# Designing a minibinder against an acetyltransferase

Target acetyltransferase sequence: MKVNYETGFQIGVMEARLKKMRKQRDEYKKQRDELIGDIAKLRERNEELENMWRTVKNELLGRYEHYCFKFRELHPESKANRIGALYIGGKSTADIIMSRMEELDGTNEFYEFLGQMEEDTNE

Starting minibinder sequence: RMSADEAERELRRMGRRPPTSGNRREHAEEFADLVLEFIEQAEDDDDFDDDERDDARDFLADIQFLRKLL

Structure prediction before any mutation:
């Protein structure tokens, strides 16, 4: 039985549509795979930024404690001079920065730490 | 512009806890400006040893960071 020209033409059109659909599917798969990779990179960068933020807060806490210690160990005459002012200013600056950072990230761990330090130092 | 002695006294006064009022941001900005003035004048006077200079540099870096947060 011969396939007539009209039926052969319809099969050819359907084959062309299938080829186009497969090409489009392959392009969508490529785009999806690229997006999956982009999401993974963004998540990695987000984790890196969170770690950097936490690192800065830990450094500031350590600097606050360092300044408190240095001031406490100063000779009384040095506490009343420019060296004492350096450590008072440094302590207060770390306090203000940490307070602002915790305003931005919604935590209050440093505020609770300050309350404990004041009770312990009896000031 | 304050003298070094005036900046030192003002820094000690403002180094206490910030007010509990709604002026915390303004207090922090005023304090940051005062600290920068104090450090500039203290370095001119060469009163610090090497360890204290390192601590002062950290202090200055903290102030620059604070200004970006405000």
């Amino acid at each position: 039985m011969k396939v007539n020209y009209e039926t052969g033409f319809q099969i050819g059109v359907m084959e062309a549509r299938l080829k186009k659909m497969r090409k489009q599917r392959d392009e969508y798969k490529k785009q999806r795979d690229e997006l999956i990779g982009d999401i993974a990179k963004l998540r990695e960068r987000n984790e890196e930024l969170e770690n950097m933020w936490r690192t800065v807060k830990n450094e500031l806490l350590g600097r606050y404690e360092h300044y408190c210690f240095k001031f406490r160990e100063l000779h009384p005459e040095s506490k009343a001079n420019r060296i004492g002012a350096l450590y008072i200013g440094g302590k207060s600056t770390a306090d203000i920065i940490m307070s602002r950072m915790e305003e931005l990230d919604g935590t209050n761990e440093f505020y609770e730490f300050l309350g404990q330090m004041e009770e312990d130092t009896n000031e | 512009r304050m003298s070094a002695d005036e900046a030192e006294r003002e820094l000690r006064r403002m180094g206490r806890r910030p007010p509990t009022s709604g002026n915390r941001r303004e207090h922090a900005e005023e304090f940051a400006d005062l600290v920068l003035e104090f450090i500039e004048q203290a370095e001119d006077d060469d009163d610090f040893d090497d360890d204290e200079r390192d601590d002062a540099r950290d202090f200055l870096a903290d102030i620059q960071f604070l200004r970006k947060l405000l």

Nothing here has been assayed; every structure and every effect on binding is a model's prediction.

## 1. D47L and F59M

What is the predicted effect of D47L and F59M on binding? Improvement.

In a binder loop, D47 forms a salt bridge with target R82, whereas L47 rests against that arginine. On binder helix 3, M59 keeps the phenylalanine's contacts with target L86 and G90 but trades G89 and T93 for Y67 and Y87. Flexible methionine may fit well beside the two tyrosines, though neither mutation is tested alone. This variant becomes the parent, the best design so far, on which further mutations are made.

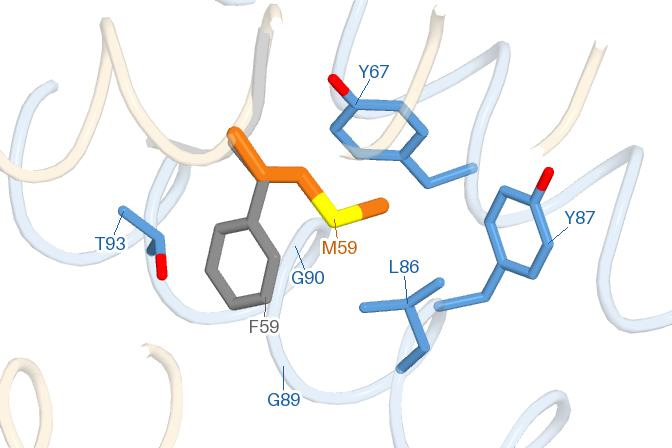
F59M near target Y67, L86, Y87 and G90, with the old side chain gray, the new one orange and target residues blue. Only one of the repeated predictions is pictured each time, with dashes for its possible hydrogen bonds; a bond that most other predictions lack is treated as absent in the text.

## 2. F48K and L69V

Are F48K and L69V predicted to be neutral for binding? No, together they are detrimental.

Binder loop residue F48 covers target I83 and L86, but K48 finds no lasting partner, and neighboring L47 leaves target R82. On helix 3, V69 preserves both the packing and the backbone hydrogen bond with target R100. A charge beside a hydrophobic patch therefore seems the likelier problem. The parent stays.

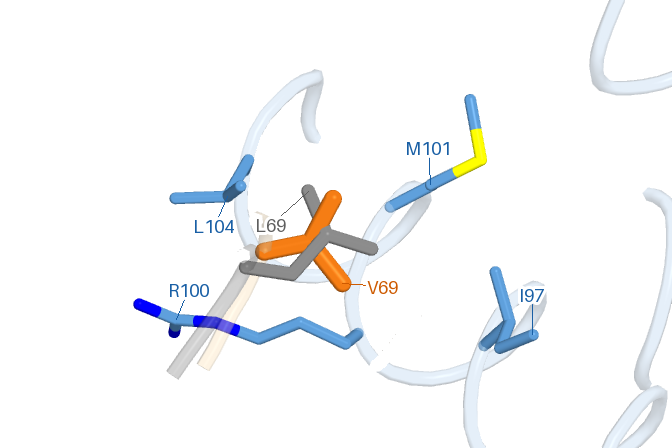
L69V beside target I97, R100, M101 and L104.

## 3. E8W and D58E

Do E8W and D58E leave the target bound more firmly in the model? No, less firmly than with the parent.

On binder helix 1, E8 touches target A85, while W8 also reaches A80 and N81 and hydrogen-bonds to the N81 backbone. On helix 3, the longer E58 turns a glancing contact with target R63 into a salt bridge. Binder L11 and E52, however, lose target G89 and Y87, respectively. Extra contacts do not ensure a better design, and both mutations are dropped.

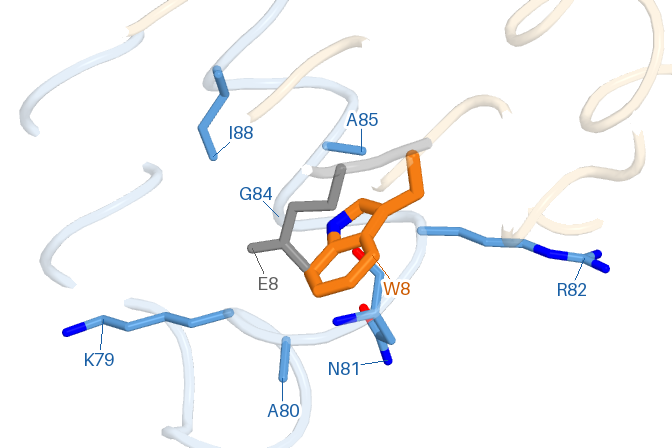
E8W near target A80, N81 and A85.

## 4. E8W and R17F

Is the variant with E8W and R17F expected to bind less or more avidly than the parent? Less avidly.

Binder W8 adds target A80 and I88 to its A85 contact, and binder L11 again loses target G89. In the binder loop, R17 only grazes target S99, and F17 has no stable contact. The repeated setback suggests that tryptophan's bulk disturbs the seating of helix 1. The parent is unchanged.

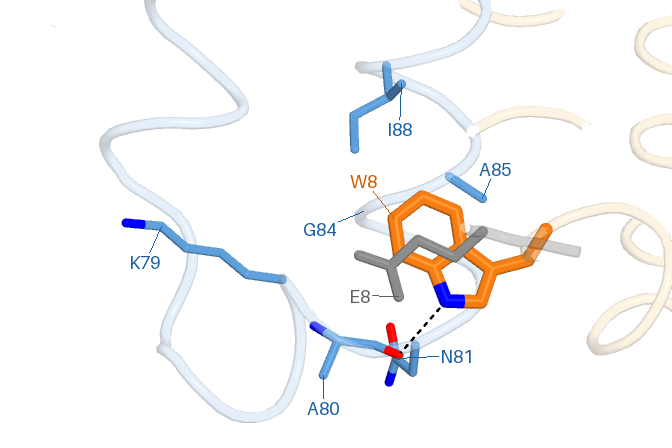
E8W beside target A80, A85 and I88.

## 5. E8I and R17T

If we make E8I and R17T, do we lose predicted affinity? Yes, it falls.

Binder I8 keeps target A85 and adds A80 and N81, while T17 gives up the arginine's faint contact with target S99. These contacts do not explain the decline, although a bulky hydrophobic residue at position 8 again accompanies it. Neither mutation is kept.

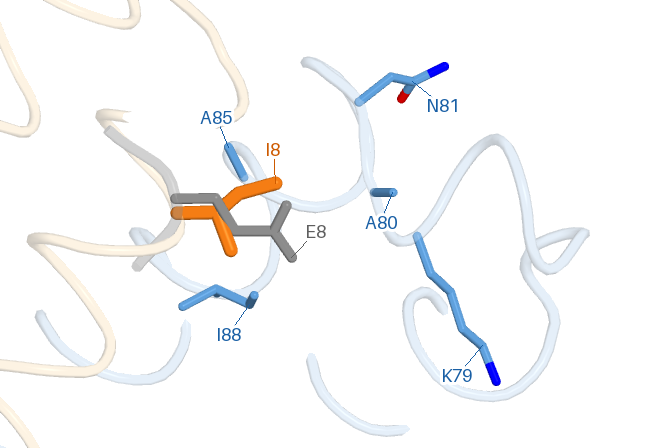
E8I near target A80, N81 and A85.

## 6. L11I and R12I

Which word describes the computed binding consequence of L11I and R12I? Improvement.

Both lie on binder helix 1. I11 retains target A85 but releases G89. Where R12 lies against target I88 alone, I12 covers A80, A85 and I88, a nonpolar patch that plausibly suits isoleucine. Binder D45 loses its salt bridge to target R82, yet the pair comes out ahead and is carried into the new parent.

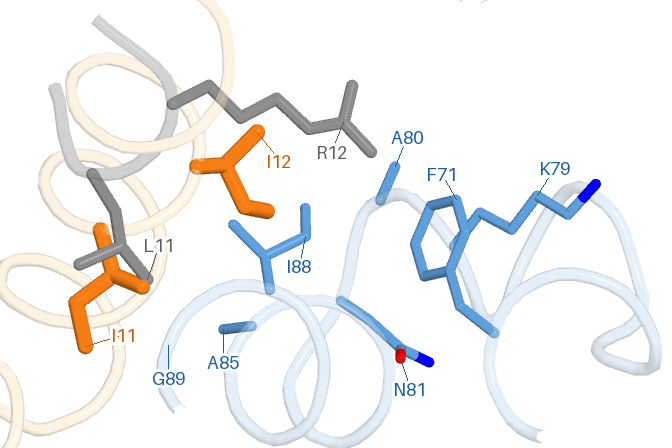
L11I and R12I among target A80, A85, I88 and G89.

## 7. G15E and D55N

Is combining G15E with D55N neutral for modelled binding? No, it is severely detrimental.

In the parent, G15 on binder helix 1 lies close to target I88, K91 and S92. D55 on helix 3 hydrogen-bonds to target H66 and Y87 and rests against Y67. The variant cannot be placed reliably, so its contacts are unknown. Glutamate may not fit where glycine does, or neutral asparagine may weaken the hydrogen bonds. The parent stands.

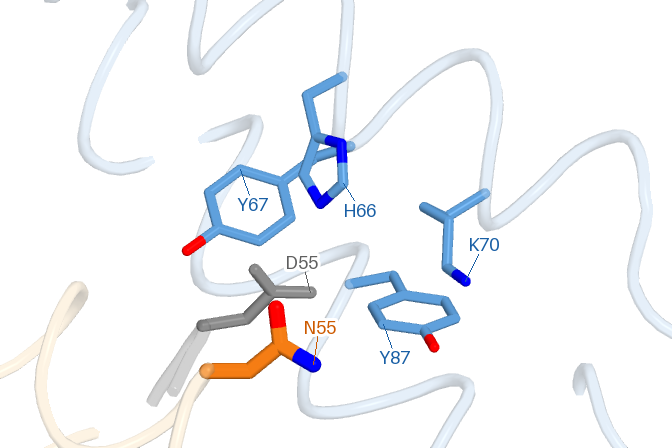
D55N with target H66, Y67, K70 and Y87.

## 8. R24N and D62Q

With R24N and D62Q, is the target predicted to be held more firmly? No, far less firmly.

R24 on binder helix 2 merely brushes target S99, whereas D62 on helix 3 forms a salt bridge with target R63 and touches I97. Glutamine lacks the charge for that bridge, making D62Q the stronger suspect, but the model gives no dependable arrangement to check this against. The variant is set aside.

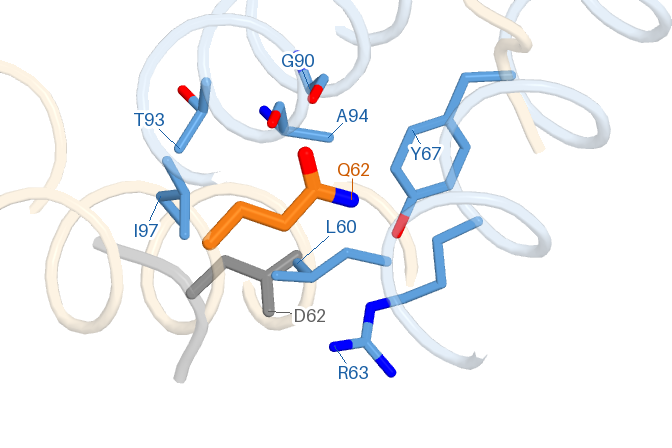
D62Q near target R63, T93 and I97, with the variant superimposed on the parent's pose.

## 9. A4L and E8A

Do A4L and E8A make the design bind less or more avidly in the model? More avidly.

On binder helix 1, position 4 has no persistent target contact before or after. In this parent, E8 lies against target N81, R82 and A85 and hydrogen-bonds to the R82 backbone, whereas A8 only skims them. No new contact explains the gain. Alanine may stabilize the helix or spare it the bulk of tryptophan and isoleucine, and L4 may also contribute. This variant becomes the parent.

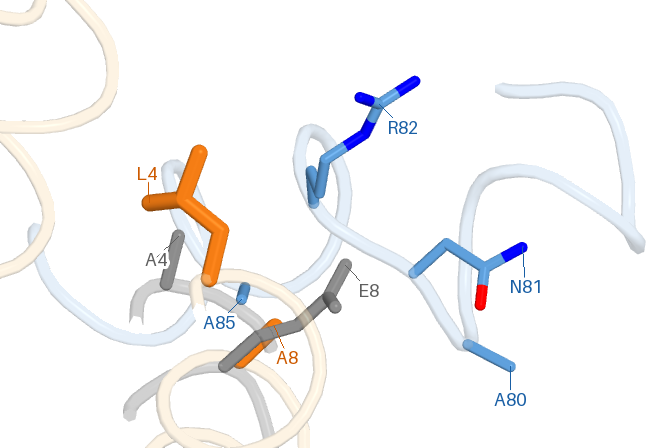
A4L and E8A with target A80, N81, R82 and A85.

## 10. F31M and F65H

Do F31M and F65H cost predicted affinity? Yes, it drops.

On binder helix 2, M31 keeps target S92 and exchanges G89 for I96. On helix 3, F65 sits against target V56, I97 and M101, but H65 holds none of them. The smaller, more polar histidine probably suits this hydrophobic patch poorly. The parent is retained.

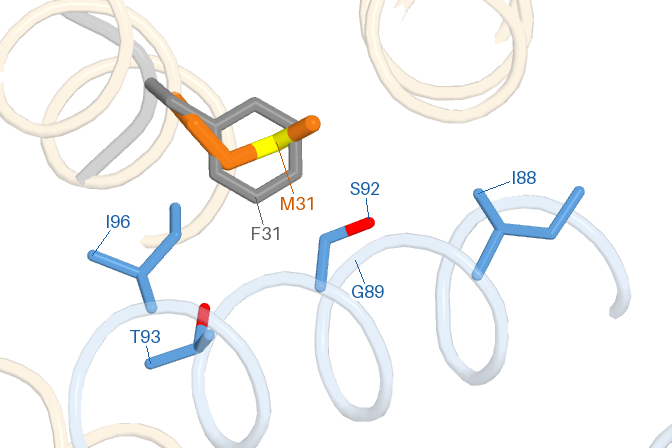
F31M near target G89, S92 and I96.

## 11. P18Q and F48M

What effect are P18Q and F48M expected to have on binding? Negligible.

Both are in binder loops. Position 18 makes no regular target contact with either side chain. M48 keeps target L86 but loses the phenylalanine's contact with I83, suggesting that an aromatic ring is optional here. With no clear gain, the parent stays.

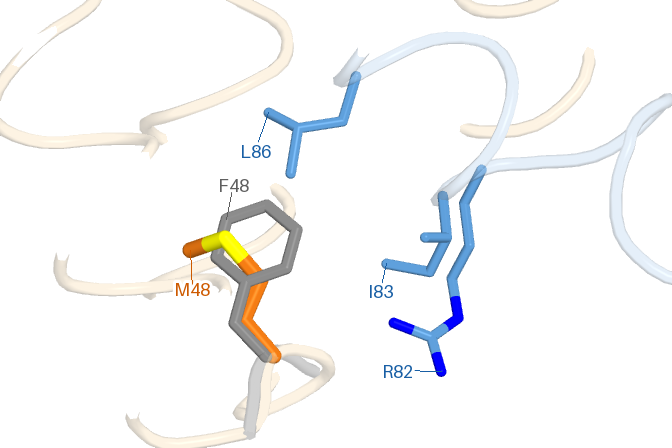
F48M beside target R82, I83 and L86.

## 12. R17T and F31M

Are R17T and F31M neutral as far as predicted binding goes? Yes, roughly neutral.

Binder T17 loses only a passing contact with target E123, and M31 again swaps target G89 for I96 while keeping S92. Since F31M is tolerated here, F65H is the likelier cause of variant 10's decline. Likewise, tolerance of R17T points toward E8I in variant 5, although that had a different parent. Neither mutation is adopted.

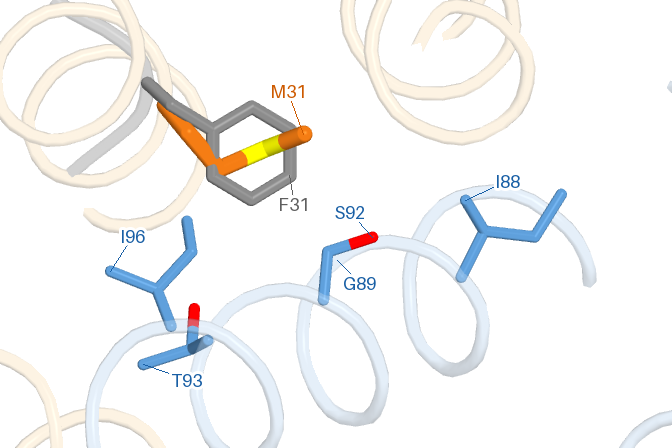
F31M with target I88, G89, S92 and I96.

## 13. F48N and I63V

Do F48N and I63V give a firmer computed hold on the target? No, it is about as firm.

Binder N48 loses target L86 and scarcely reaches I83, while V63 on helix 3 settles against target T93, which I63 only grazes. Unless valine compensates, the packing at position 48 is dispensable. Variant 2's decline may thus reflect lysine's charge, or L69V, more than the missing ring. The parent remains.

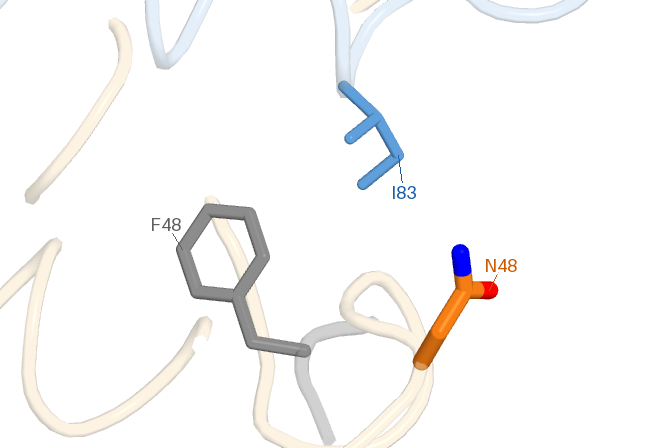
F48N near target I83, with the parent superimposed on the variant's pose.

## 14. I12R and R16G

Is the variant with I12R and R16G predicted to bind less or more avidly? About equally avidly.

On binder helix 1, the restored R12 keeps target A80 and I88, loses A85 and hydrogen-bonds to the K79 backbone. G16 lightly meets target S92, whereas R16 has no regular partner. Position 12 apparently accepts either side chain, so variant 6's gain cannot simply be credited to R12I. The parent is kept.

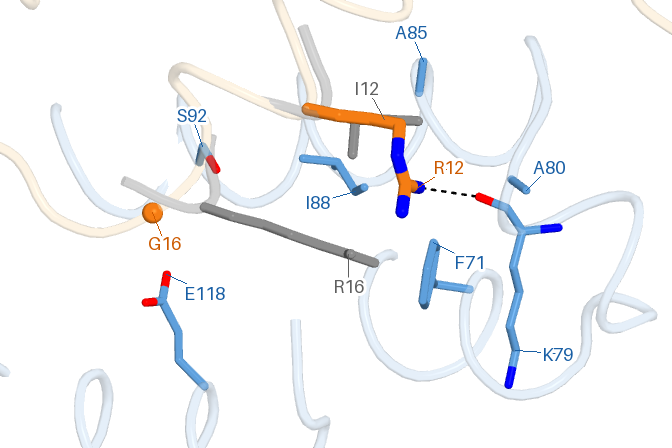
I12R and R16G with target K79, A80, A85, I88 and S92.

## 15. A28Q and D51E

If we introduce A28Q and D51E, does modelled affinity fall? No, it stays about the same.

On binder helix 2, Q28 makes fuller contact with target I96 than alanine does and hydrogen-bonds to R100. On helix 3, E51 forms a salt bridge with target K70, which D51 hardly reaches. These polar bonds may only repay the cost of shedding water and restraining longer side chains. Neither mutation goes forward.

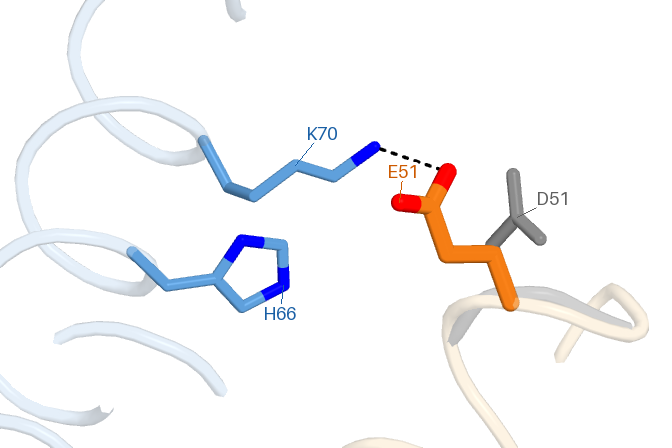
D51E beside target H66 and K70.

## 16. G15M and D62V

What word sums up the predicted effect of G15M and D62V on binding? Decline, and a large one.

Binder M15 touches target I88 but loses glycine's backbone hydrogen bond to S92. That bond also vanishes in neutral variants, so added bulk is the more plausible concern. Binder V62 rests against target R63 and T93, losing the R63 salt bridge and the I97 contact. Each position has now figured in two steep declines, though never alone. The parent stands.

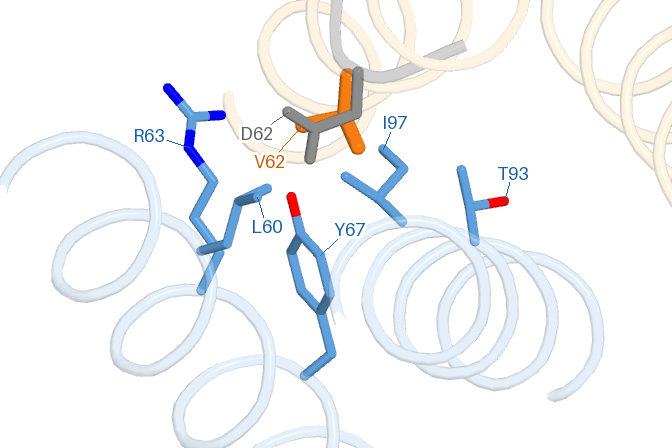
D62V near target R63, T93 and I97.

## 17. E52W and L66W

Does the model treat E52W and L66W as neutral for binding? No, they are strongly detrimental together.

On binder helix 3, W52 keeps target I83 and Y87, while W66 keeps I96 and I97 and adds R100. Elsewhere, binder I39 loses target L86 and binder D62 shifts from target I97 to L60. The local contacts do not explain so large a loss, but two big rings may unsettle the wider fit. Both are discarded.

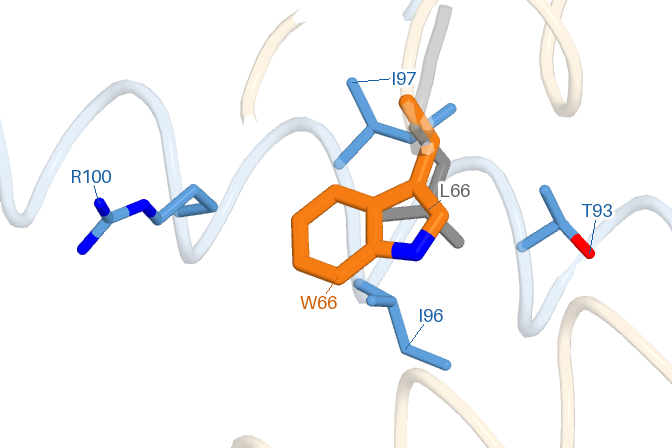
L66W among target T93, I96, I97 and R100.

## 18. E52A and I63V

Are E52A and I63V expected to leave the target more firmly bound? No, about as firmly.

Binder A52 retains only a trace of the glutamate's packing against target I83 and Y87, and V63 again meets target T93. The long side chain at position 52 appears unnecessary, at least alongside V63. The parent is unchanged.

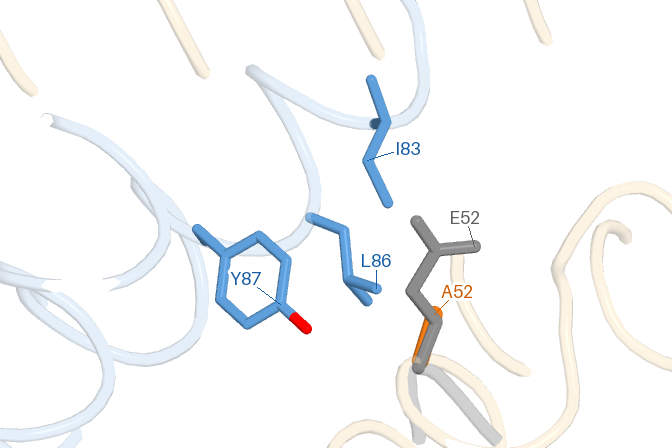
E52A near target I83, L86 and Y87.

## What this target wants from a binder

The best design is variant 9, which carries A4L, E8A, L11I, R12I, D47L and F59M. It is predicted to bind far better than the starting design, with a confidently modelled interface.

Final sequence: RMSLDEAAREIIRMGRRPPTSGNRREHAEEFADLVLEFIEQAEDDDLFDDDERDDARDMLADIQFLRKLL

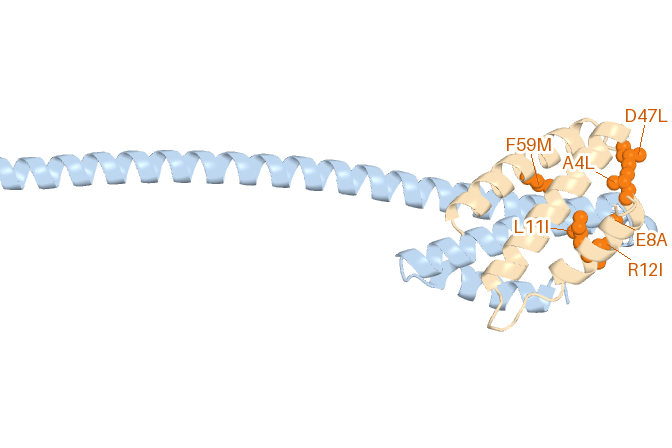
The final complex, with the target pale blue, the binder pale orange and side chains that differ from the start as orange spheres.

The predictions favor a largely hydrophobic face along the target helix running from R82 to M101. Binder I11 and I12 cover the area around target A85, while binder F38, I39, L47 and F48 gather around target R82, I83 and L86. Binder M59 reaches target Y67 and Y87, and binder F65, L66 and L69 surround target I97. Two binder aspartates supply polar anchors: D55 to target H66 and Y87, and D62 to target R63.

Because mutations come in pairs, preferences at single positions remain inferences. On the binder, the predictions favor alanine at 8, glycine at 15, aspartate at 55 and 62, and phenylalanine at 65, along with the pairs I11 with I12 and L47 with M59. They tolerate some variation at 12, 31, 48 and 63, and show no clear reward for extra polar bonds from 28 and 51. They disfavor variants with bulky hydrophobic residues at 8, long side chains at 15, lost charge at 55 or 62, histidine at 65, lysine at 48 with valine at 69, or tryptophans at both 52 and 66.